Editing a nanobody against a glycosyltransferase family 2 protein

The target is a glycosyltransferase family 2 protein from Enterobacteriaceae, possibly just one domain of it: MSETSLVSVYITTRNRPDMLDRALASLTKQTFRNFEVLICNDNSEAKYLSYYTNVIEKYNNSFNGLVYIVNENTMGACYSRNILIHQAKGEFVTGLDDDDYFFRKDLNFLFHLVS

The starting nanobody, numbered sequentially along the chain rather than by an antibody scheme, is: QVQLQESGGGLVMTGGSLRLSCAVSGRTDSILAMAWFRQAPGKEREFVSGMNGLSGTTYSADSVKDRFTISRDKTKNTVYLQMNSLKPEDTAVYYCAADARITNRRQTGESDYNYWGQGTQVTVSS

Every structure and outcome here is computed, and none comes from a binding measurement.

Q: What does R27Y + S55V + N104Q, one edit in each CDR, do to the starting design?

A: It is predicted to weaken binding, so the starting design remains the current lead. In that design, R27 and S55 only graze target E72 and N60. N104 does much more, hydrogen-bonding to the backbone of target N60, F63 and L66. The longer glutamine may not fit there, but the mutant cannot be placed on the target with confidence, and no single edit can be blamed.

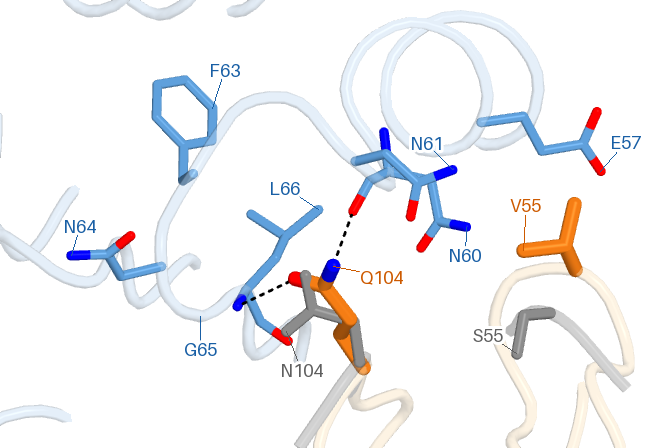
N104Q and S55V near target N60, F63 and L66, with old side chains in gray, new ones in orange and target residues in blue. Each close-up shows one of several predicted models, with close polar atoms joined by dashes; the description keeps to bonds found in a majority of the models.

Q: How does N104E, in CDR3, fare?

A: Predicted affinity increases, and this mutant becomes the current lead. Of the asparagine's contacts, glutamate keeps only the backbone pairing with target L66, and binder T103 also loses its hydrogen bond to L66. Elsewhere, binder D112 gains a salt bridge with target K89. That may compensate, but the contacts at position 104 do not explain the gain.

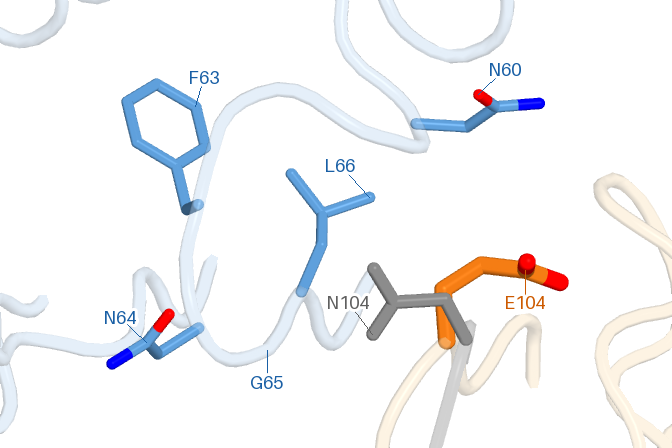
N104E beside target N60, F63, G65 and L66.

Q: What follows from three CDR3 edits, R101L + I102L + E104H?

A: The mutant ranks far lower and is dropped. In the current lead, R101 lies against target I69 and hydrogen-bonds to Q87, while residues 102 and 104 pair their backbones with Y68 and L66 on a target strand. Changing all three may disturb this pairing, though the mutant's placement is too uncertain to show its contacts.

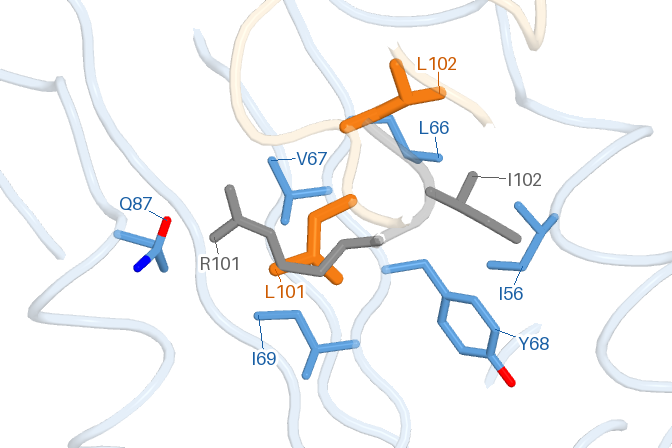
I102L and R101L, laid onto the earlier design's pose, near target V67, Y68, I69 and Q87.

Q: What is the effect of S30I + A100R + I102V, in CDR1 and CDR3?

A: This mutant is expected to be a much stronger binder and takes over as the current lead. Neither S30 nor A100 has a steady contact, whereas I30 rests against target V70 and E72, and R100 pairs its backbone with V70 and hydrogen-bonds to N71. V102 keeps the isoleucine's contacts with target Y68.

The pose also shifts. Binder R27 gains hydrogen bonds to target N43 and E72, and binder L32 meets Y68. Binder L54 leaves target N60, and R105 loses both V67 and a salt bridge with E36. Longer strand pairing and added nonpolar contact plausibly explain the gain, which belongs to the three edits together.

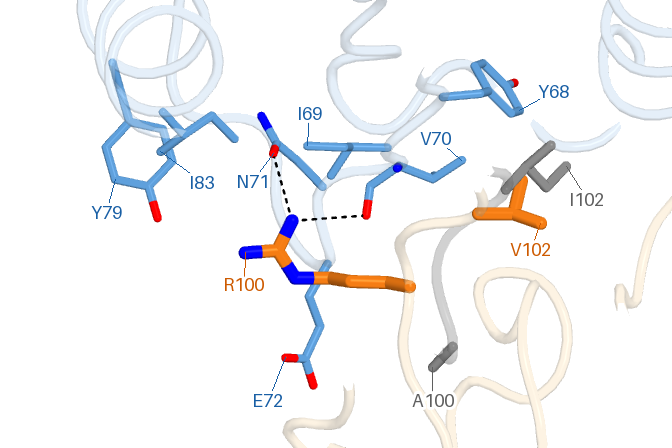
I102V and A100R alongside target Y68, I69, V70 and N71.

Q: What happens with E104N, which returns this CDR3 position to asparagine?

A: It is expected to enhance affinity and is carried forward. In the shifted pose, glutamate hydrogen-bonds to the backbone of target N61 and L66. Asparagine bonds to the backbone of N60, F63 and L66 and fits against N60, G65 and L66. Its amide can donate hydrogen bonds to backbone carbonyls, which a charged carboxylate cannot. Since the opposite swap ranks higher in the starting design, the preference seems to depend on the pose and the surrounding residues.

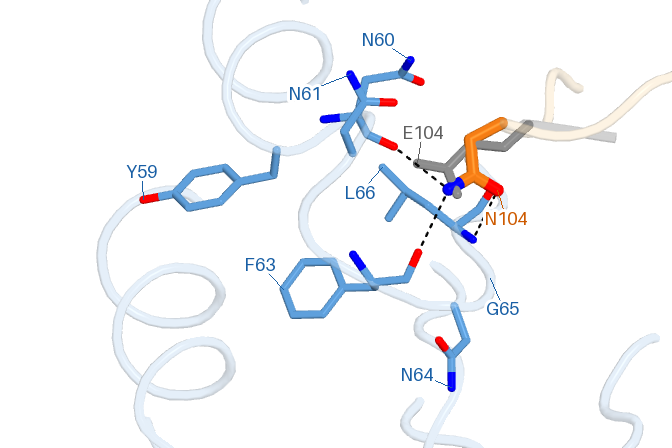
E104N among target N60, N61, F63 and L66.

Q: How does S55T + R101Y, in CDR2 and CDR3, compare with the current lead?

A: Predicted affinity decreases, and neither edit is kept. S55 only brushes target E57, while T55 settles against N60. Y101 covers target V67 and I69 as arginine does but misses Q87, and binder T103 trades its V67 contact for a hydrogen bond to L66. A rigid ring may lack arginine's reach, although the two edits cannot be separated.

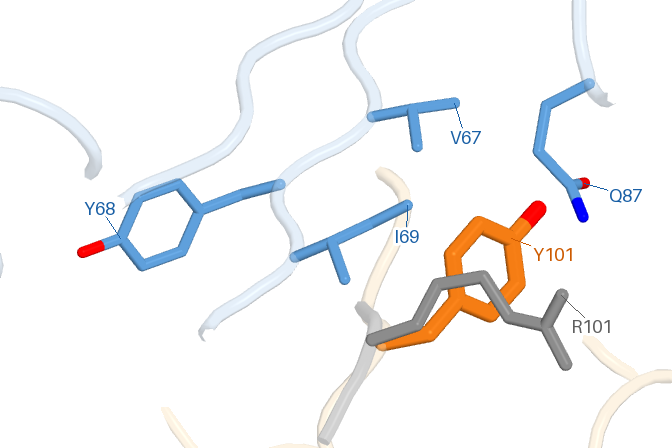
R101Y near target V67, I69 and Q87.

Q: What about S55G + R101S + R105P, in the same two loops?

A: This combination is predicted to weaken binding greatly and is set aside. Position 55 stays marginal. The short S101 retains target I69 but not V67 or Q87, and P105 gives up arginine's hydrogen bond to the backbone of target N64. Binder N104 loses its hold on N60 and F63, and binder L54 leaves Y68. Proline restricts the backbone and may distort the loop next to N104.

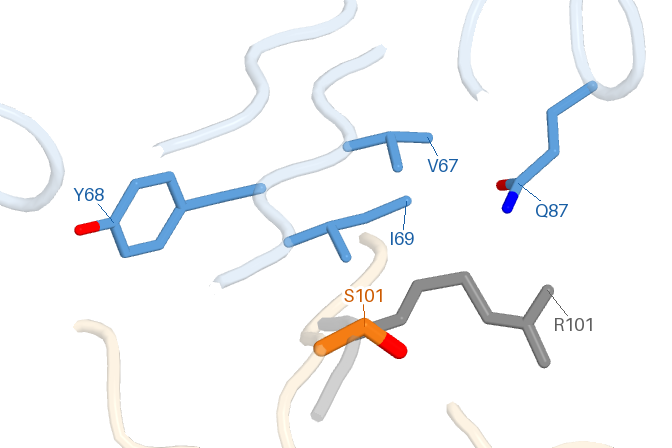
R101S near target V67, I69 and Q87.

Q: How does D29E + L54M + V102L, spread over all three CDRs, turn out?

A: It ranks far lower, leaving the current lead in place. E29 makes firmer contact with target L49 than D29 does. M54 keeps target I56 but exchanges T53 and Y68 for N60 and L66. L102 keeps its backbone pairing with Y68 but no longer rests against it. Two side chains thus leave the same target tyrosine, a plausible cause of the drop.

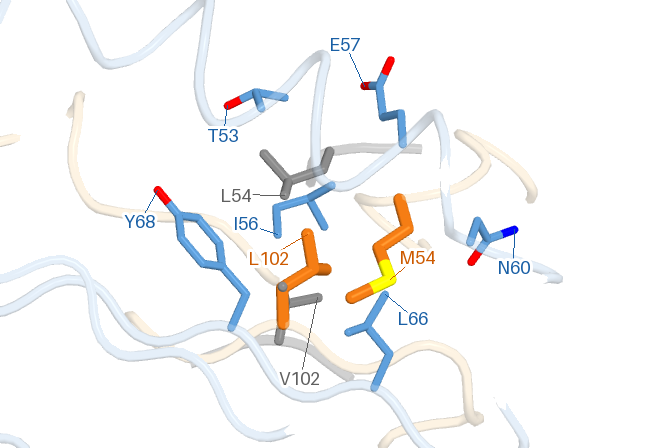
L54M and V102L around target T53, I56, N60, L66 and Y68.

Q: What does Y115W, late in CDR3, do?

A: Predicted affinity is essentially unchanged, and Y115 stays. Tyrosine hydrogen-bonds to target E72, whereas tryptophan, lacking the hydroxyl, only skims it. Binder R100 gains contact with target I69. Either the hydrogen bond is worth little or the new contact offsets it.

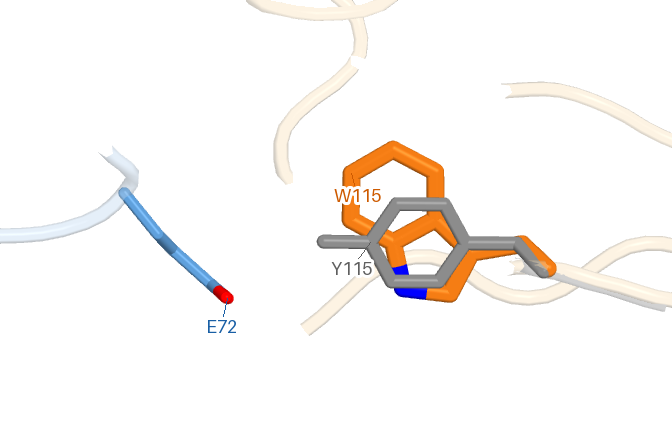
Y115W beside target E72.

Q: What is the result of L32G, in CDR1?

A: This single edit is expected to reduce affinity sharply and is not kept. Leucine lies against target Y68 and V70, while glycine makes no lasting contact. Binder L54 also loses Y68, R100 loses its backbone pairing with V70, and N104 loses some contact with N60. A few new contacts, at target E57, L66 and K89, do not make up for this. The side chain at 32 probably both covers the nonpolar strand face and steadies neighboring loops.

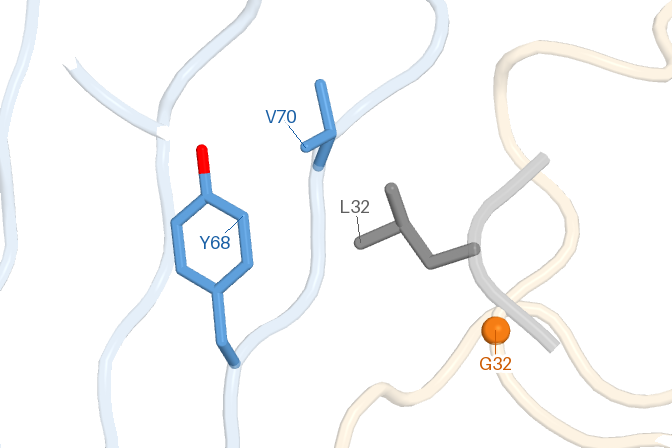
L32G beside target Y68 and V70.

Q: How does L32W + R101S + N104T, in CDR1 and CDR3, perform?

A: The mutant is expected to be a much weaker binder and is dropped. W32 keeps target Y68 and V70 and adds T53, but binder L54 and V102 both lose their packing with Y68, perhaps crowded out by the ring. S101 again touches only target I69. T104 holds only L66, without the amide's hydrogen bonds to the target backbone. Any of the three edits could contribute.

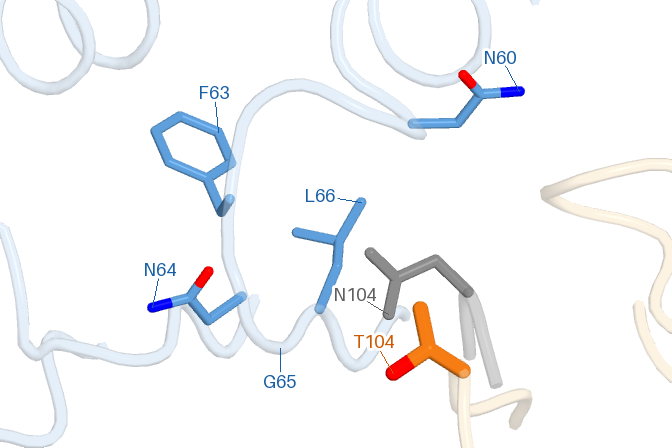
N104T near target N60, F63, G65 and L66.

Q: What does L54F, in CDR2, do by itself?

A: It is predicted to weaken binding, so leucine stays. Leucine touches T53 and I56 on a target helix and Y68 on the adjacent strand. Phenylalanine keeps I56 and Y68 but loses T53. Both are nonpolar, which suggests that a flat ring fits this site less well than a branched chain.

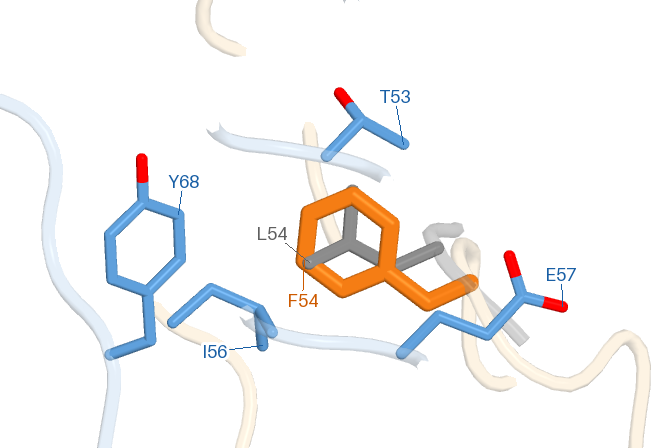
L54F near target T53, I56 and Y68.

Q: Where does R27K + L32F + R100Y, in CDR1 and CDR3, rank?

A: It ranks far lower, and the current lead stands. K27 loses arginine's hydrogen bonds to target N43 and E72. F32 keeps target V70 but not Y68. Y100 lies against target I69 and no longer hydrogen-bonds to V70. Binder L54 also moves from Y68 to E57, and T103 leaves V67. The losses span strand pairing and packing, so no one edit stands out.

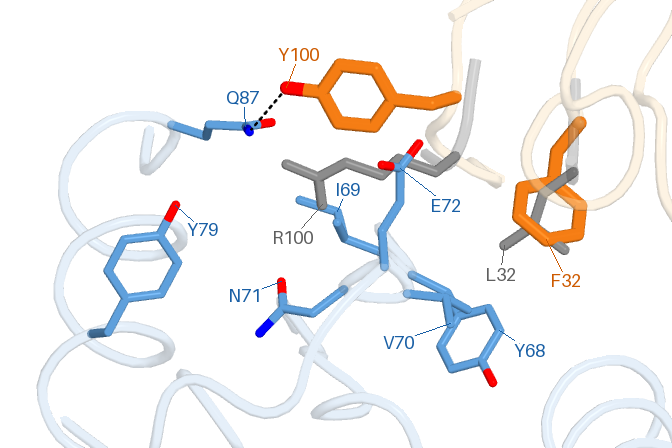
R100Y and L32F near target Y68, I69 and V70.

Q: What comes of R101F + Y115K, both in CDR3?

A: Predicted affinity decreases steeply, and both edits are discarded. Like tyrosine before it, F101 covers target V67 and I69 but not Q87, and binder T103 again trades V67 for a bond to L66. K115 loses the hydrogen bond to target E72 and forms no steady salt bridge, despite the opposite charges. Binder R100 gains I69. These modest changes do not fully explain the size of the drop.

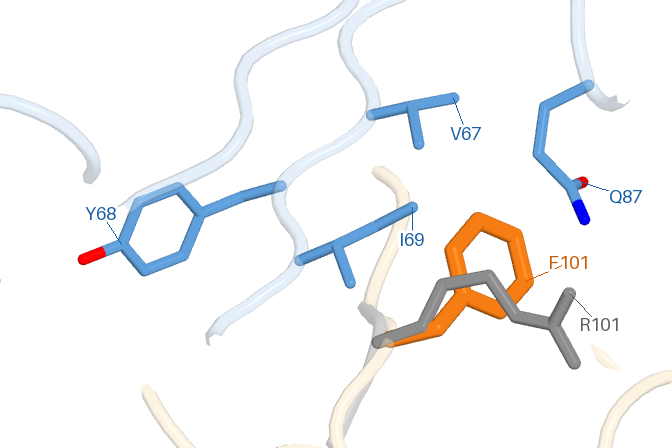
R101F near target V67, I69 and Q87.

Q: How does L54I + R105Y, in CDR2 and CDR3, affect the design?

A: The pair is predicted to strengthen binding and becomes the current lead. I54 keeps target T53, I56 and Y68 and adds E57. Y105 gives up arginine's hydrogen bond to target N64, but lays its ring against G65 and V67 and hydrogen-bonds to K89. It also removes a positive charge near that lysine. Either edit, or both, could account for the gain.

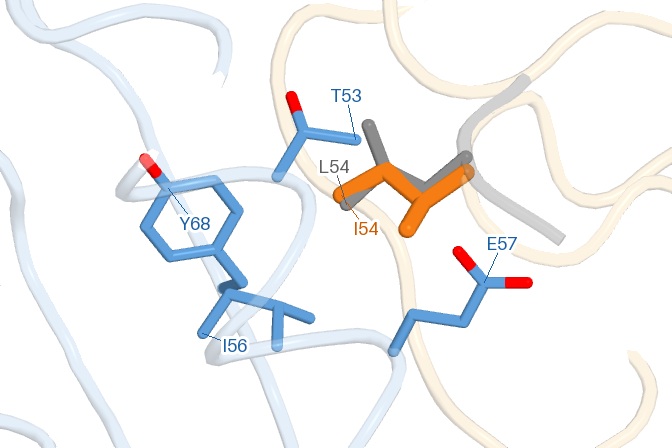
L54I near target T53, I56, E57 and Y68.

Q: What does L32V, in CDR1, change?

A: The mutant ranks about the same, and leucine is retained. In this design leucine touches only target Y68, and valine does likewise, while binder Y105 loses contact with G65. Taken with the glycine result, this suggests that position 32 needs some nonpolar bulk and that valine supplies enough.

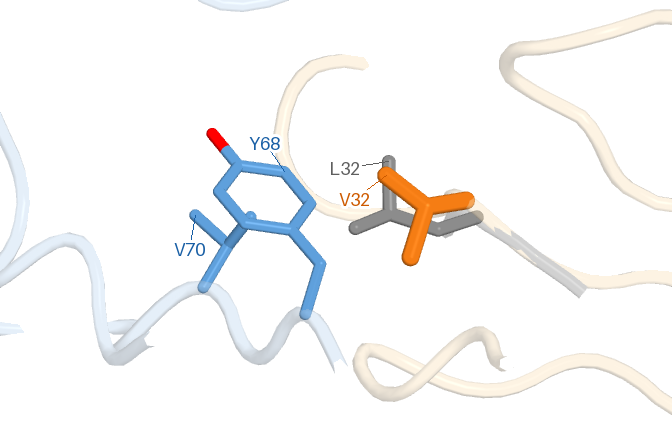
L32V beside target Y68 and V70.

The best design overall carries S30I + L54I + A100R + I102V + R105Y, with N104 restored. It ranks far higher than the start, and its interface is modelled with confidence. Its sequence is: QVQLQESGGGLVMTGGSLRLSCAVSGRTDIILAMAWFRQAPGKEREFVSGMNGISGTTYSADSVKDRFTISRDKTKNTVYLQMNSLKPEDTAVYYCAADRRVTNYRQTGESDYNYWGQGTQVTVSS

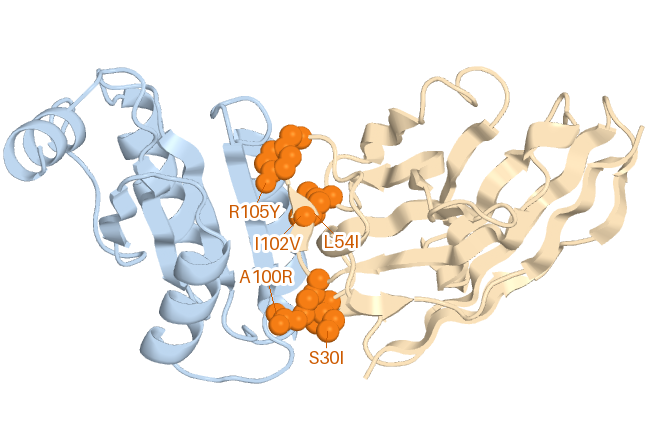
The final complex, with the target in pale blue, the binder in pale orange and side chains that differ from the start as orange spheres.

The predictions favor a binder whose CDR3 runs along the target strand from G65 to V70, with binder positions 100, 102 and 104 pairing their backbones with target V70, Y68 and L66. Around target Y68 and V70, they favor aliphatic side chains: isoleucine at 30, leucine or valine at 32, isoleucine or leucine at 54, and valine at 102. In the final pose, asparagine suits 104 by bonding to the backbone of target N60, F63 and L66. The best design also has arginine at 27, 100 and 101, reaching target E72, V70 and Q87 respectively, and tyrosine at 105 to cover V67 and bond to K89, though none of these is tested alone.

The clearest things to avoid are glycine at 32 and phenylalanine at 54, each predicted to weaken binding by itself. Large rings at 32 or 100, leucine at 102, proline at 105 and every tested replacement of R101 appear only in lower-ranking combinations, so they are suspect rather than individually ruled out.